# Fitting a nanobody to a mixed helicase surface

How can one binder satisfy a surface that offers greasy side chains, charges and polar backbone close together? Covering nonpolar groups releases water, but burying a polar group without a partner carries a cost. The surface here belongs to a DNA 3'-5' helicase from Pinctada imbricata, possibly a single domain of it.

Target sequence: MTTVNMETGDIISQILSSFRLNITIKQEQKTIIDYILNKNDVFAVLTTGFGKSLLYTLIPKIQDKITGREHTALVISPLISLIKDQKDIMEKYGLSVLSTTDSKPADLRSDLSIVFATPEAATSTKWKVALQEKTNISLIVFDEAHCISSWGIDFRPEYRNMASIQSLFDVPNLAMTATSTEYI

Starting nanobody: QVQLQESGGGLVQAGGSLRLSCAASGNTISNYNVGWYRQAPGKERELVASILSIGGTLYADSVKGRFTISRDNAKNTVYLQMNSLKPEDTAVYYCAAQEDISSEAIIYSKGAMQYWGQGTQVTVSS

In silico complex, binder last:
């Protein structure tokens, strides 16, 4: 009974319709979603304007539909202004959203689809304990995660201590960075 | 659709160097994210280094500064230069590839490699 015989594309279309969005996702977005749904960590370098926020908007709702249970994406972002902008957009879609920039750990709930956190909050003992106790985290997202250099790709300094939050949850991680098209 | 063949393994004393080769056939290696993995007896296979289709590189913390991954498109081959070898580096080393030909994104997942070589043994004696 628990197995749903629906294509991921059909599920995505239903969710986009519920958001009142008349768009078709990119094949690259679907590839990332499929990797995450198969419990694989993903590192992605995406062009500016790619629509990367749609990924962490869609994935918890897809997981809800597949399992019949509520799921939360923990989205870690180094920029408070980005957090505020994204929270406003996600609430307009009708999502249940909380941000560490304007809430307290006691405000966390199991019905949240997205929790936005600064790196500092994500390493805070109070926030980590509350996230573990009060939410159903199924995905960790690192937004603006990497610096690309001639010798390799490294996490931003702000993400230096993320192992402590990563170890609390046995869930896939999605690390994203935006770049100009000359890098692709 | 791509076939991978590792070579260059062997026995080396601690502090020594080896260069592993991953020769690709059946497709152009630059269309792939390519990783070197290793598996010691009784341990899980772990990622050592990756080179992305666009040329960016990633390294496990345990090998940074000692290992260098590179690609030669003319020879359709990816290399792992291993310097300052330690007994802890002893393992079977595998080359693996994952197709990535998008114009809008580089998408890499170390757990979703599609094609694997047969492996080459590296043994580092103390």
């Amino acid at each position: 009974m628990t197995t749903v015989n629906m294509e991921t594309g059909d599920i995505i279309s239903q969710i986009l319709s519920s958001f009142r969005l008349n768009i078709t996702i990119k094949q690259e977005q679907k590839t990332i979603i499929d990797y995450i749904l198969n419990k694989n960590d993903v590192f992605a370098v995406l062009t500016t304007g790619f629509g990367k926020s749609l990924l962490y908007t869609l994935i918890p709702k897809i997981q809800d539909k597949i399992t019949g249970r509520e799921h939360t994406a923990l989205v870690i972002s180094p920029l408070i202004s980005l957090i505020k902008d994204q929270k406003d957009i996600m609430e307009k879609y009708g999502l249940s959203v909380l941000s560490t920039t304007d809430s307290k750990p006691a405000d966390l709930r199991s019905d949240l689809s997205i929790v936005f956190a600064t790196p500092e909050a994500a390493t805070s003992t109070k926030w980590k304990v509350a996230l573990q106790e009060k939410t159903n985290i199924s995905l960790i997202v690192f937004d603006e995660a990497h610096c690309i250099s001639s010798w390799g790709i490294d996490f931003r300094p702000e993400y230096r201590n993320m192992a402590s939050i990563q170890s609390l949850f046995d869930v896939p991680n999605l690390a994203m960075t935006a770049t100009s098209t000359e890098y692709i | 659709q791509v076939q991978l063949q590792e070579s260059g393994g062997g026995l080396v004393q601690a502090g020594g160097s080896l260069r592993l080769s991953c020769a690709a056939s059946g497709n152009t290696i630059s269309n792939y994210n390519v990783g070197w993995y290793r598996q010691a007896p009784g341990k899980e296979r772990e990622l050592v280094a990756s080179i992305l289709s666009i040329g960016g590189t990633l390294y496990a913390d345990s090998v940074k500064g000692r290992f260098t991954i590179s690609r030669d498109n003319a020879k359709n081959t990816v290399y792992l230069q291993m310097n300052s070898l330690k007994p802890e580096d002893t393992a079977v080393y595998y080359c693996a590839a994952q197709e990535d030909i998008s114009s809008e994104a580089i998408i890499y997942s170390k757990g979703a490699m599609q094609y694997w070589g047969q492996g080459t043994q590296v043994t580092v004696s103390s």

The site spans a target strand containing Phe43 and Val45, a helix bearing Glu28, Thr31, Ile32 and Tyr35, and nearby loops. The nanobody approaches mainly through its CDR2 and CDR3 loops. Numbering is sequential along each chain, and changes always refer to the binder. All structures and binding effects are computed, and none has been checked by experiment.

## S103R and I107Y

What happens when CDR3 takes on two larger side chains?

Prediction: Affinity falls sharply from the starting design, and no reliable pose emerges. Binder Ser103 only grazes target Ile184, whereas Ile107 nestles against the helix at Glu28, Thr31, Ile32 and Tyr35. Tyrosine may be too bulky there, though the arginine could also contribute.

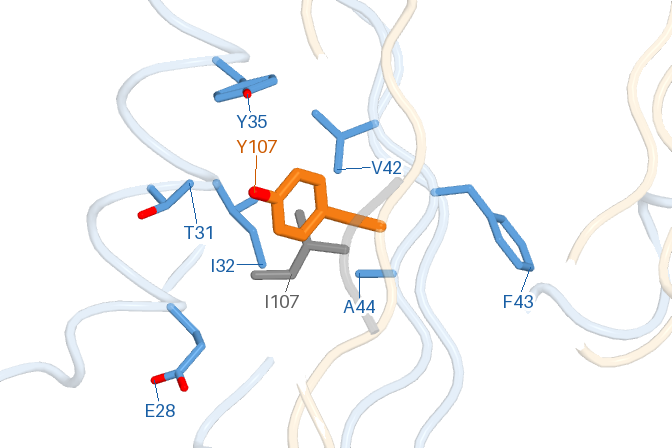
I107Y near target Glu28, Thr31, Ile32 and Tyr35, with the old side chain gray, the new one orange and target residues blue. In every panel, a dashed line is a polar contact in that particular model; some don't hold up in repeat predictions, and the text doesn't count them.

## T57Y and A105V

How does a tyrosine in CDR2 combine with a valine in CDR3?

Prediction: The pair is expected to hurt. Binder Val105 keeps alanine's contacts with target Glu28 and Phe50 and adds Leu46, but Tyr57 loses threonine's backbone hydrogen bond to target Ile153. The pose shifts, breaking the salt bridges from binder Lys64 to Asp154 and from binder Glu104 to Lys26. These losses may outweigh the added packing.

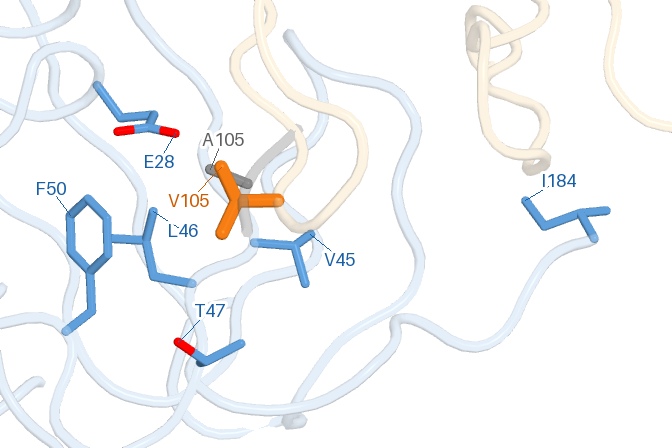
A105V beside target Glu28, Leu46 and Phe50.

## Y108A and S109R

Can CDR3 trade a ring for a methyl group while its neighbor grows?

Prediction: The mutant is expected to be a far weaker binder, without a dependable pose. Binder Tyr108 normally pairs its backbone with target Phe43 and rests against it, while Ser109 touches Tyr35 and hydrogen-bonds to the Asp41 backbone. Alanine removes surface, and arginine may crowd a snug spot.

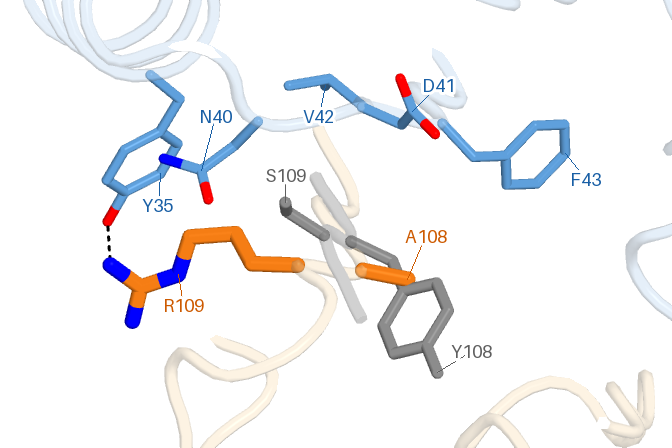
Y108A and S109R near target Tyr35, Asp41 and Phe43.

## L52F, L58K, E104V and I106L

What follows from altering both CDR2 and CDR3 this way?

Prediction: The set is severely damaging, leaving the pose uncertain. In the starting design, binder Leu52 meets target Phe43, Leu58 meets Ile153, Glu104 forms a salt bridge with Lys26, and Ile106 pairs with Val45. Valine cannot keep that salt bridge, but no single change can be blamed.

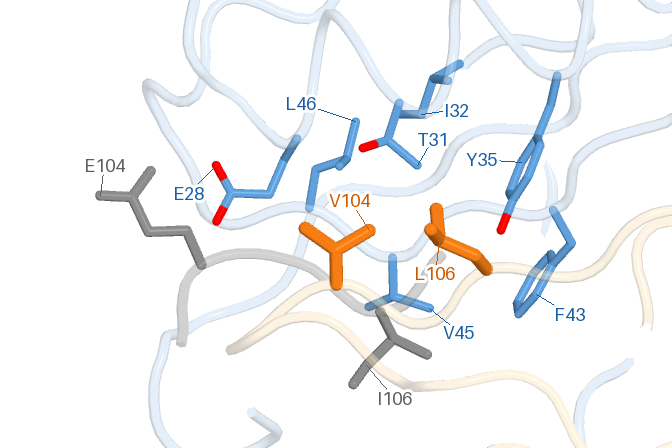
E104V and I106L laid onto the earlier pose, near target Glu28, Phe43, Val45 and Leu46.

## I107N and S109I

Does it matter which CDR3 position is polar and which is greasy?

Prediction: This exchange is highly unfavorable, and no convincing complex forms. Asparagine puts an amide where binder Ile107 covers the target helix, and isoleucine removes the Ser109 hydroxyl near target Asp41. Both plausibly mismatch their surroundings.

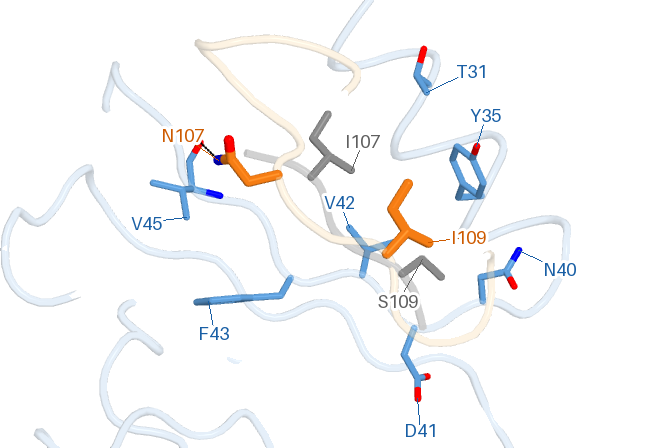
I107N and S109I near target Thr31, Tyr35 and Asp41.

## Y59D, S102N, A105S and S109R

How does the binder fare with these polar and charged replacements?

Prediction: Affinity decreases steeply, with no trustworthy pose. Binder Tyr59 has no lasting target contact, but Ser102 hydrogen-bonds to target Glu28 and Ala105 sits against Glu28 and Phe50. Arginine again displaces binder Ser109, making it a suspect, though not a proven cause.

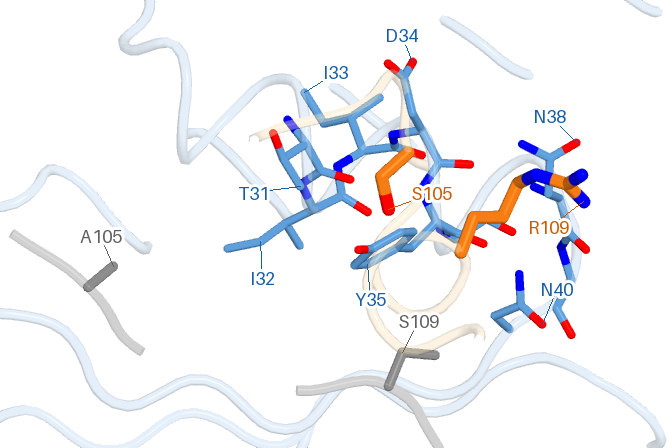
A105S and S109R laid onto the earlier pose, with target Thr31, Tyr35 and Asn40.

## I106V and Y108F

What does trimming a methyl group and a hydroxyl from CDR3 do?

Prediction: Affinity increases, and this mutant becomes the best design so far. Binder Val106 and Phe108 retain their backbone hydrogen bonds to target Val45 and Phe43. Valine gives up packing against Val45, the ring stays on Phe43, and binder Leu58 now reaches Phe43 too. The trimmed pair may seat more comfortably along the strand, though their contributions cannot be separated.

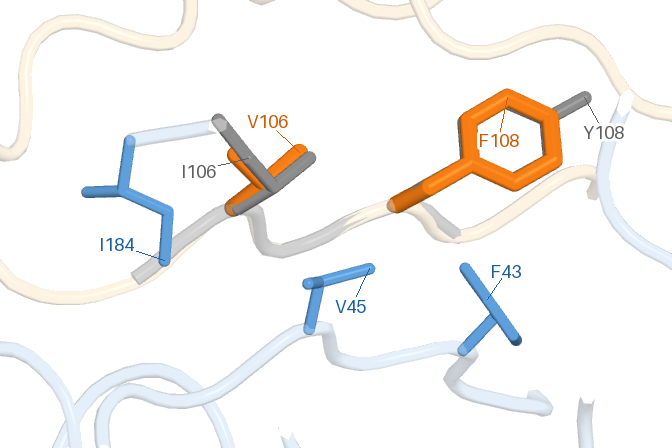
I106V and Y108F with target Phe43, Val45 and Ile184.

## L58F, Y59F, V106I and G111R

What if isoleucine returns alongside two phenylalanines and an arginine?

Prediction: The combination is expected to hurt badly, and the pose is unresolved. Binder Leu58 lies against target Phe43 and Ile153, Gly111 brushes Asn40, and Tyr59 has no steady partner. The starting design accommodates Ile106, so crowding at 58 or 111 seems likelier.

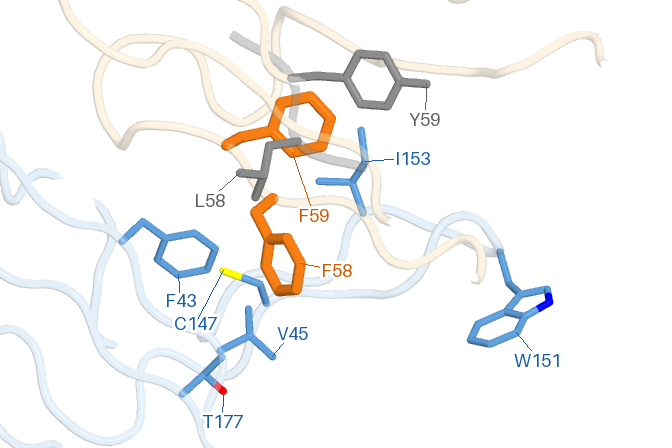
L58F and Y59F near target Phe43, Trp151 and Ile153.

## G56I and D100N

What comes of adding a CDR2 side chain and removing a CDR3 charge?

Prediction: The changes are advantageous and are carried forward. Binder Gly56 skims target Ile153, whereas Ile56 skims Val45, and binder Ile54 gains packing against Val45. Position 100 has no lasting target contact in either form. Better nonpolar coverage of the strand could explain the gain, but an indirect effect of Asn100 remains possible.

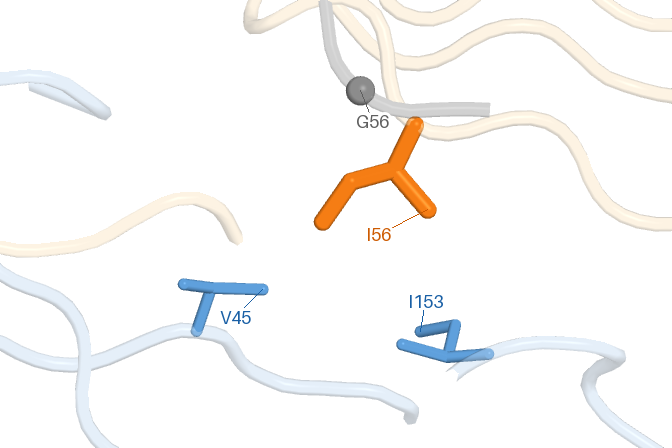
G56I near target Val45 and Ile153.

## T28S and S30K

Does CDR1 respond to a smaller alcohol and a positive charge?

Prediction: The pair is tolerated, with affinity essentially unchanged, and is not kept. Neither binder position holds a steady target contact before or after, which fits the neutral result.

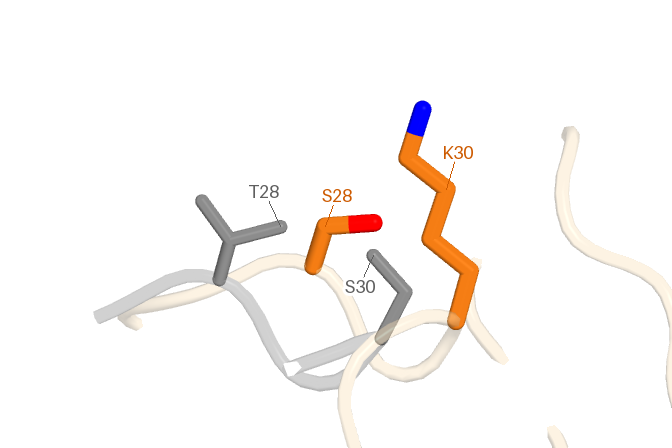
T28S and S30K, with no target residue close enough to draw.

## S102L and E104D

How does CDR3 handle a leucine and a shorter acid?

Prediction: This is expected to be a weaker binder. Its Leu102 still touches target Glu28 but loses serine's hydrogen bond. Binder Asp104 preserves the Lys26 salt bridge and the Thr47 hydrogen bonds, and adds contact with Glu28, including a hydrogen bond, despite their like charges. The missing serine bond or the closeness of the acids may be responsible.

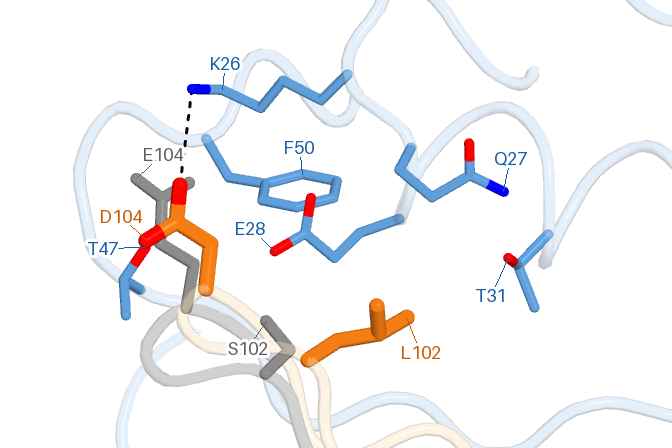
S102L and E104D near target Lys26, Glu28, Thr47 and Phe50.

## L58P and I107T

What do proline in CDR2 and threonine in CDR3 bring?

Prediction: They are computed to be strongly unfavorable. Binder Leu58, by now resting on target Trp151, loses that contact as proline. Thr107 keeps target Ile32 and Tyr35 but no longer reaches Glu28 or Thr31, and binder Phe108 stops packing against Phe43. Threonine is branched like isoleucine, yet probably too short and polar to replace it.

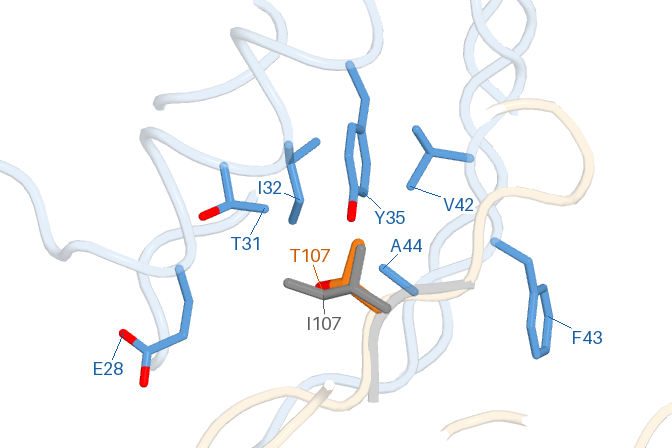
I107T beside target Glu28, Thr31, Ile32 and Tyr35.

## L52W, S102K, V106M and S109L

Is there room for larger side chains at these positions?

Prediction: The mutant suffers a large loss of affinity and has no credible pose. Binder Leu52 and Val106 ordinarily meet the target strand, while Ser102 and Ser109 hydrogen-bond to target Glu28 and Asp41. Lysine might suit Glu28 by charge, but the combined bulk may prevent a fit.

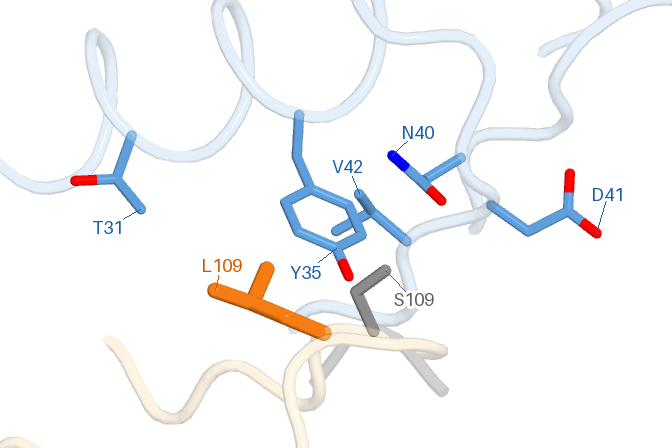
S109L near target Tyr35, Asn40 and Asp41.

## V106I and F108M

Can isoleucine and methionine stand in for valine and phenylalanine?

Prediction: The replacement is very damaging. Both backbone hydrogen bonds to the target strand survive, and binder Ile106 gains contact with target Ile184, but Met108 lacks the ring's packing against Phe43. Since isoleucine is accommodated in the starting design, flexible methionine is the likelier culprit.

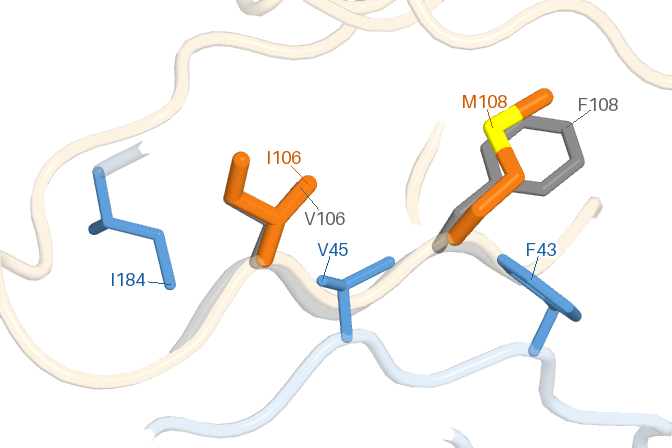
V106I and F108M with target Phe43, Val45 and Ile184.

## Y59F and I107M

What is the effect of two swaps that keep a similar size?

Prediction: Affinity drops greatly. Binder Phe59 loses tyrosine's faint contact with target Ser150. Met107 retains target Ile32 and Tyr35 but exchanges Glu28 and Thr31 for Val42. Hydrogen bonds from binder Gln98 to Tyr35 and from the Glu104 backbone to Thr47 also disappear. Position 107 seems to need isoleucine's shape as well as its greasiness.

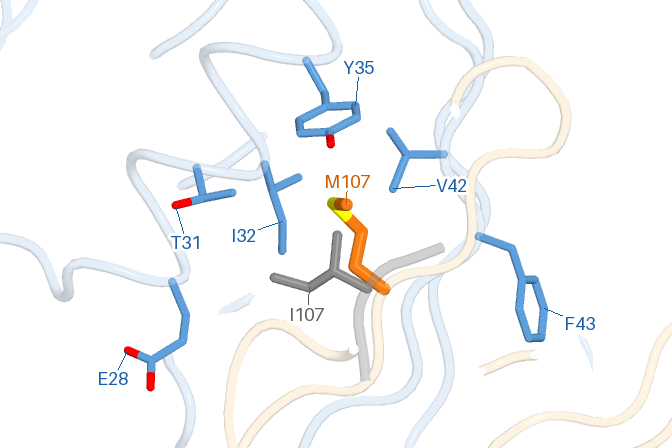
I107M near target Thr31, Ile32, Tyr35 and Val42.

## I54Y and S103W

How does an extra aromatic ring in each of CDR2 and CDR3 fare?

Prediction: The result is expected to be a much weaker binder. Binder Tyr54 contacts target Ile184 in place of Val45, while Trp103, like serine, hardly meets Thr47. The pose shifts, restoring binder Lys64's salt bridge to Asp154 but separating binder Leu52 from Phe43 and Gln98 from Tyr35. The rings may lever the nanobody out of place.

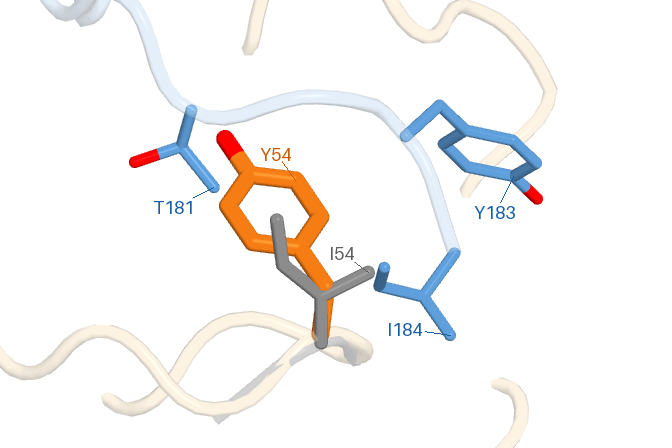
I54Y with the old binder laid onto the new pose, near target Thr181, Tyr183 and Ile184.

## S30K, Q98L, A112V and Q114D

What happens when two charges accompany two more hydrophobic residues?

Prediction: The set is expected to help, and it is kept. Binder Leu98 gives up glutamine's hydrogen bond to target Tyr35 and only brushes it, while Val112 takes over alanine's packing on that ring. Lys30 and Asp114 have no steady target partners. Binder Val106 gains target Ile184, although Phe108 loses its packing on Phe43. More nonpolar surface near Tyr35 may help, but the contacts do not settle the cause.

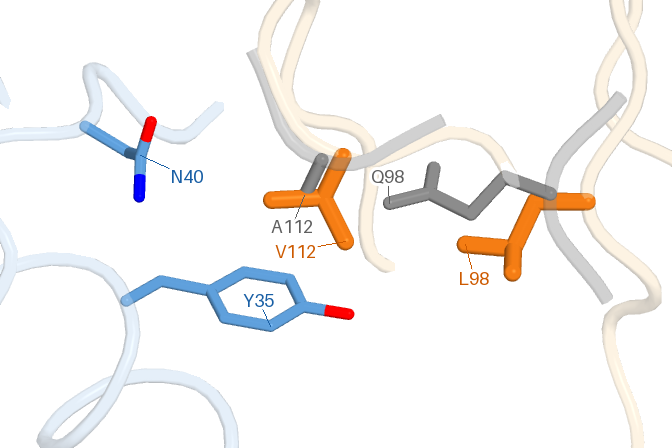
Q98L and A112V near target Tyr35 and Asn40.

## The assembled design

The mutant just described is the overall best, carrying S30K, G56I, Q98L, D100N, I106V, Y108F, A112V and Q114D. Its modeled interface is confident, and its predicted affinity is far above that of the starting nanobody.

Final sequence: QVQLQESGGGLVQAGGSLRLSCAASGNTIKNYNVGWYRQAPGKERELVASILSIGITLYADSVKGRFTISRDNAKNTVYLQMNSLKPEDTAVYYCAALENISSEAVIFSKGVMDYWGQGTQVTVSS

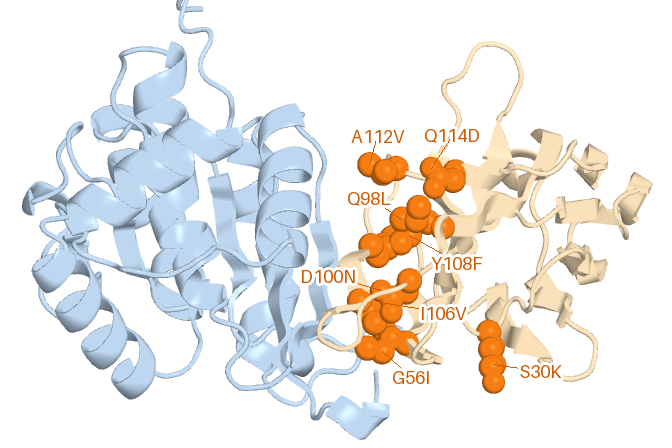
The whole complex, with the target pale blue, the binder pale orange and side chains that differ from the start as orange spheres.

## What this target wants

The predictions favor a CDR3 that runs along the target strand, with binder positions 104, 106 and 108 making backbone hydrogen bonds to Thr47, Val45 and Phe43. Valine at 106 with phenylalanine at 108 is the preferred pairing, although the ring's direct packing does not persist in the final model.

Toward the target helix, they favor Ile107, a small Ala105, serines at 102 and 109 for hydrogen bonds to target Glu28 and Asp41, and Val112 against Tyr35. Binder Glu104 supplies a partner for target Lys26. In CDR2, aliphatic side chains at 52, 54, 56 and 58 cover target Phe43, Val45 and Ile184.

The predictions argue against replacing binder Ile107, enlarging Ser109, removing the ring at 108, or putting aromatic bulk at 52, 54 or 58. Because every mutant combines changes, these preferences are inferences from recurring patterns.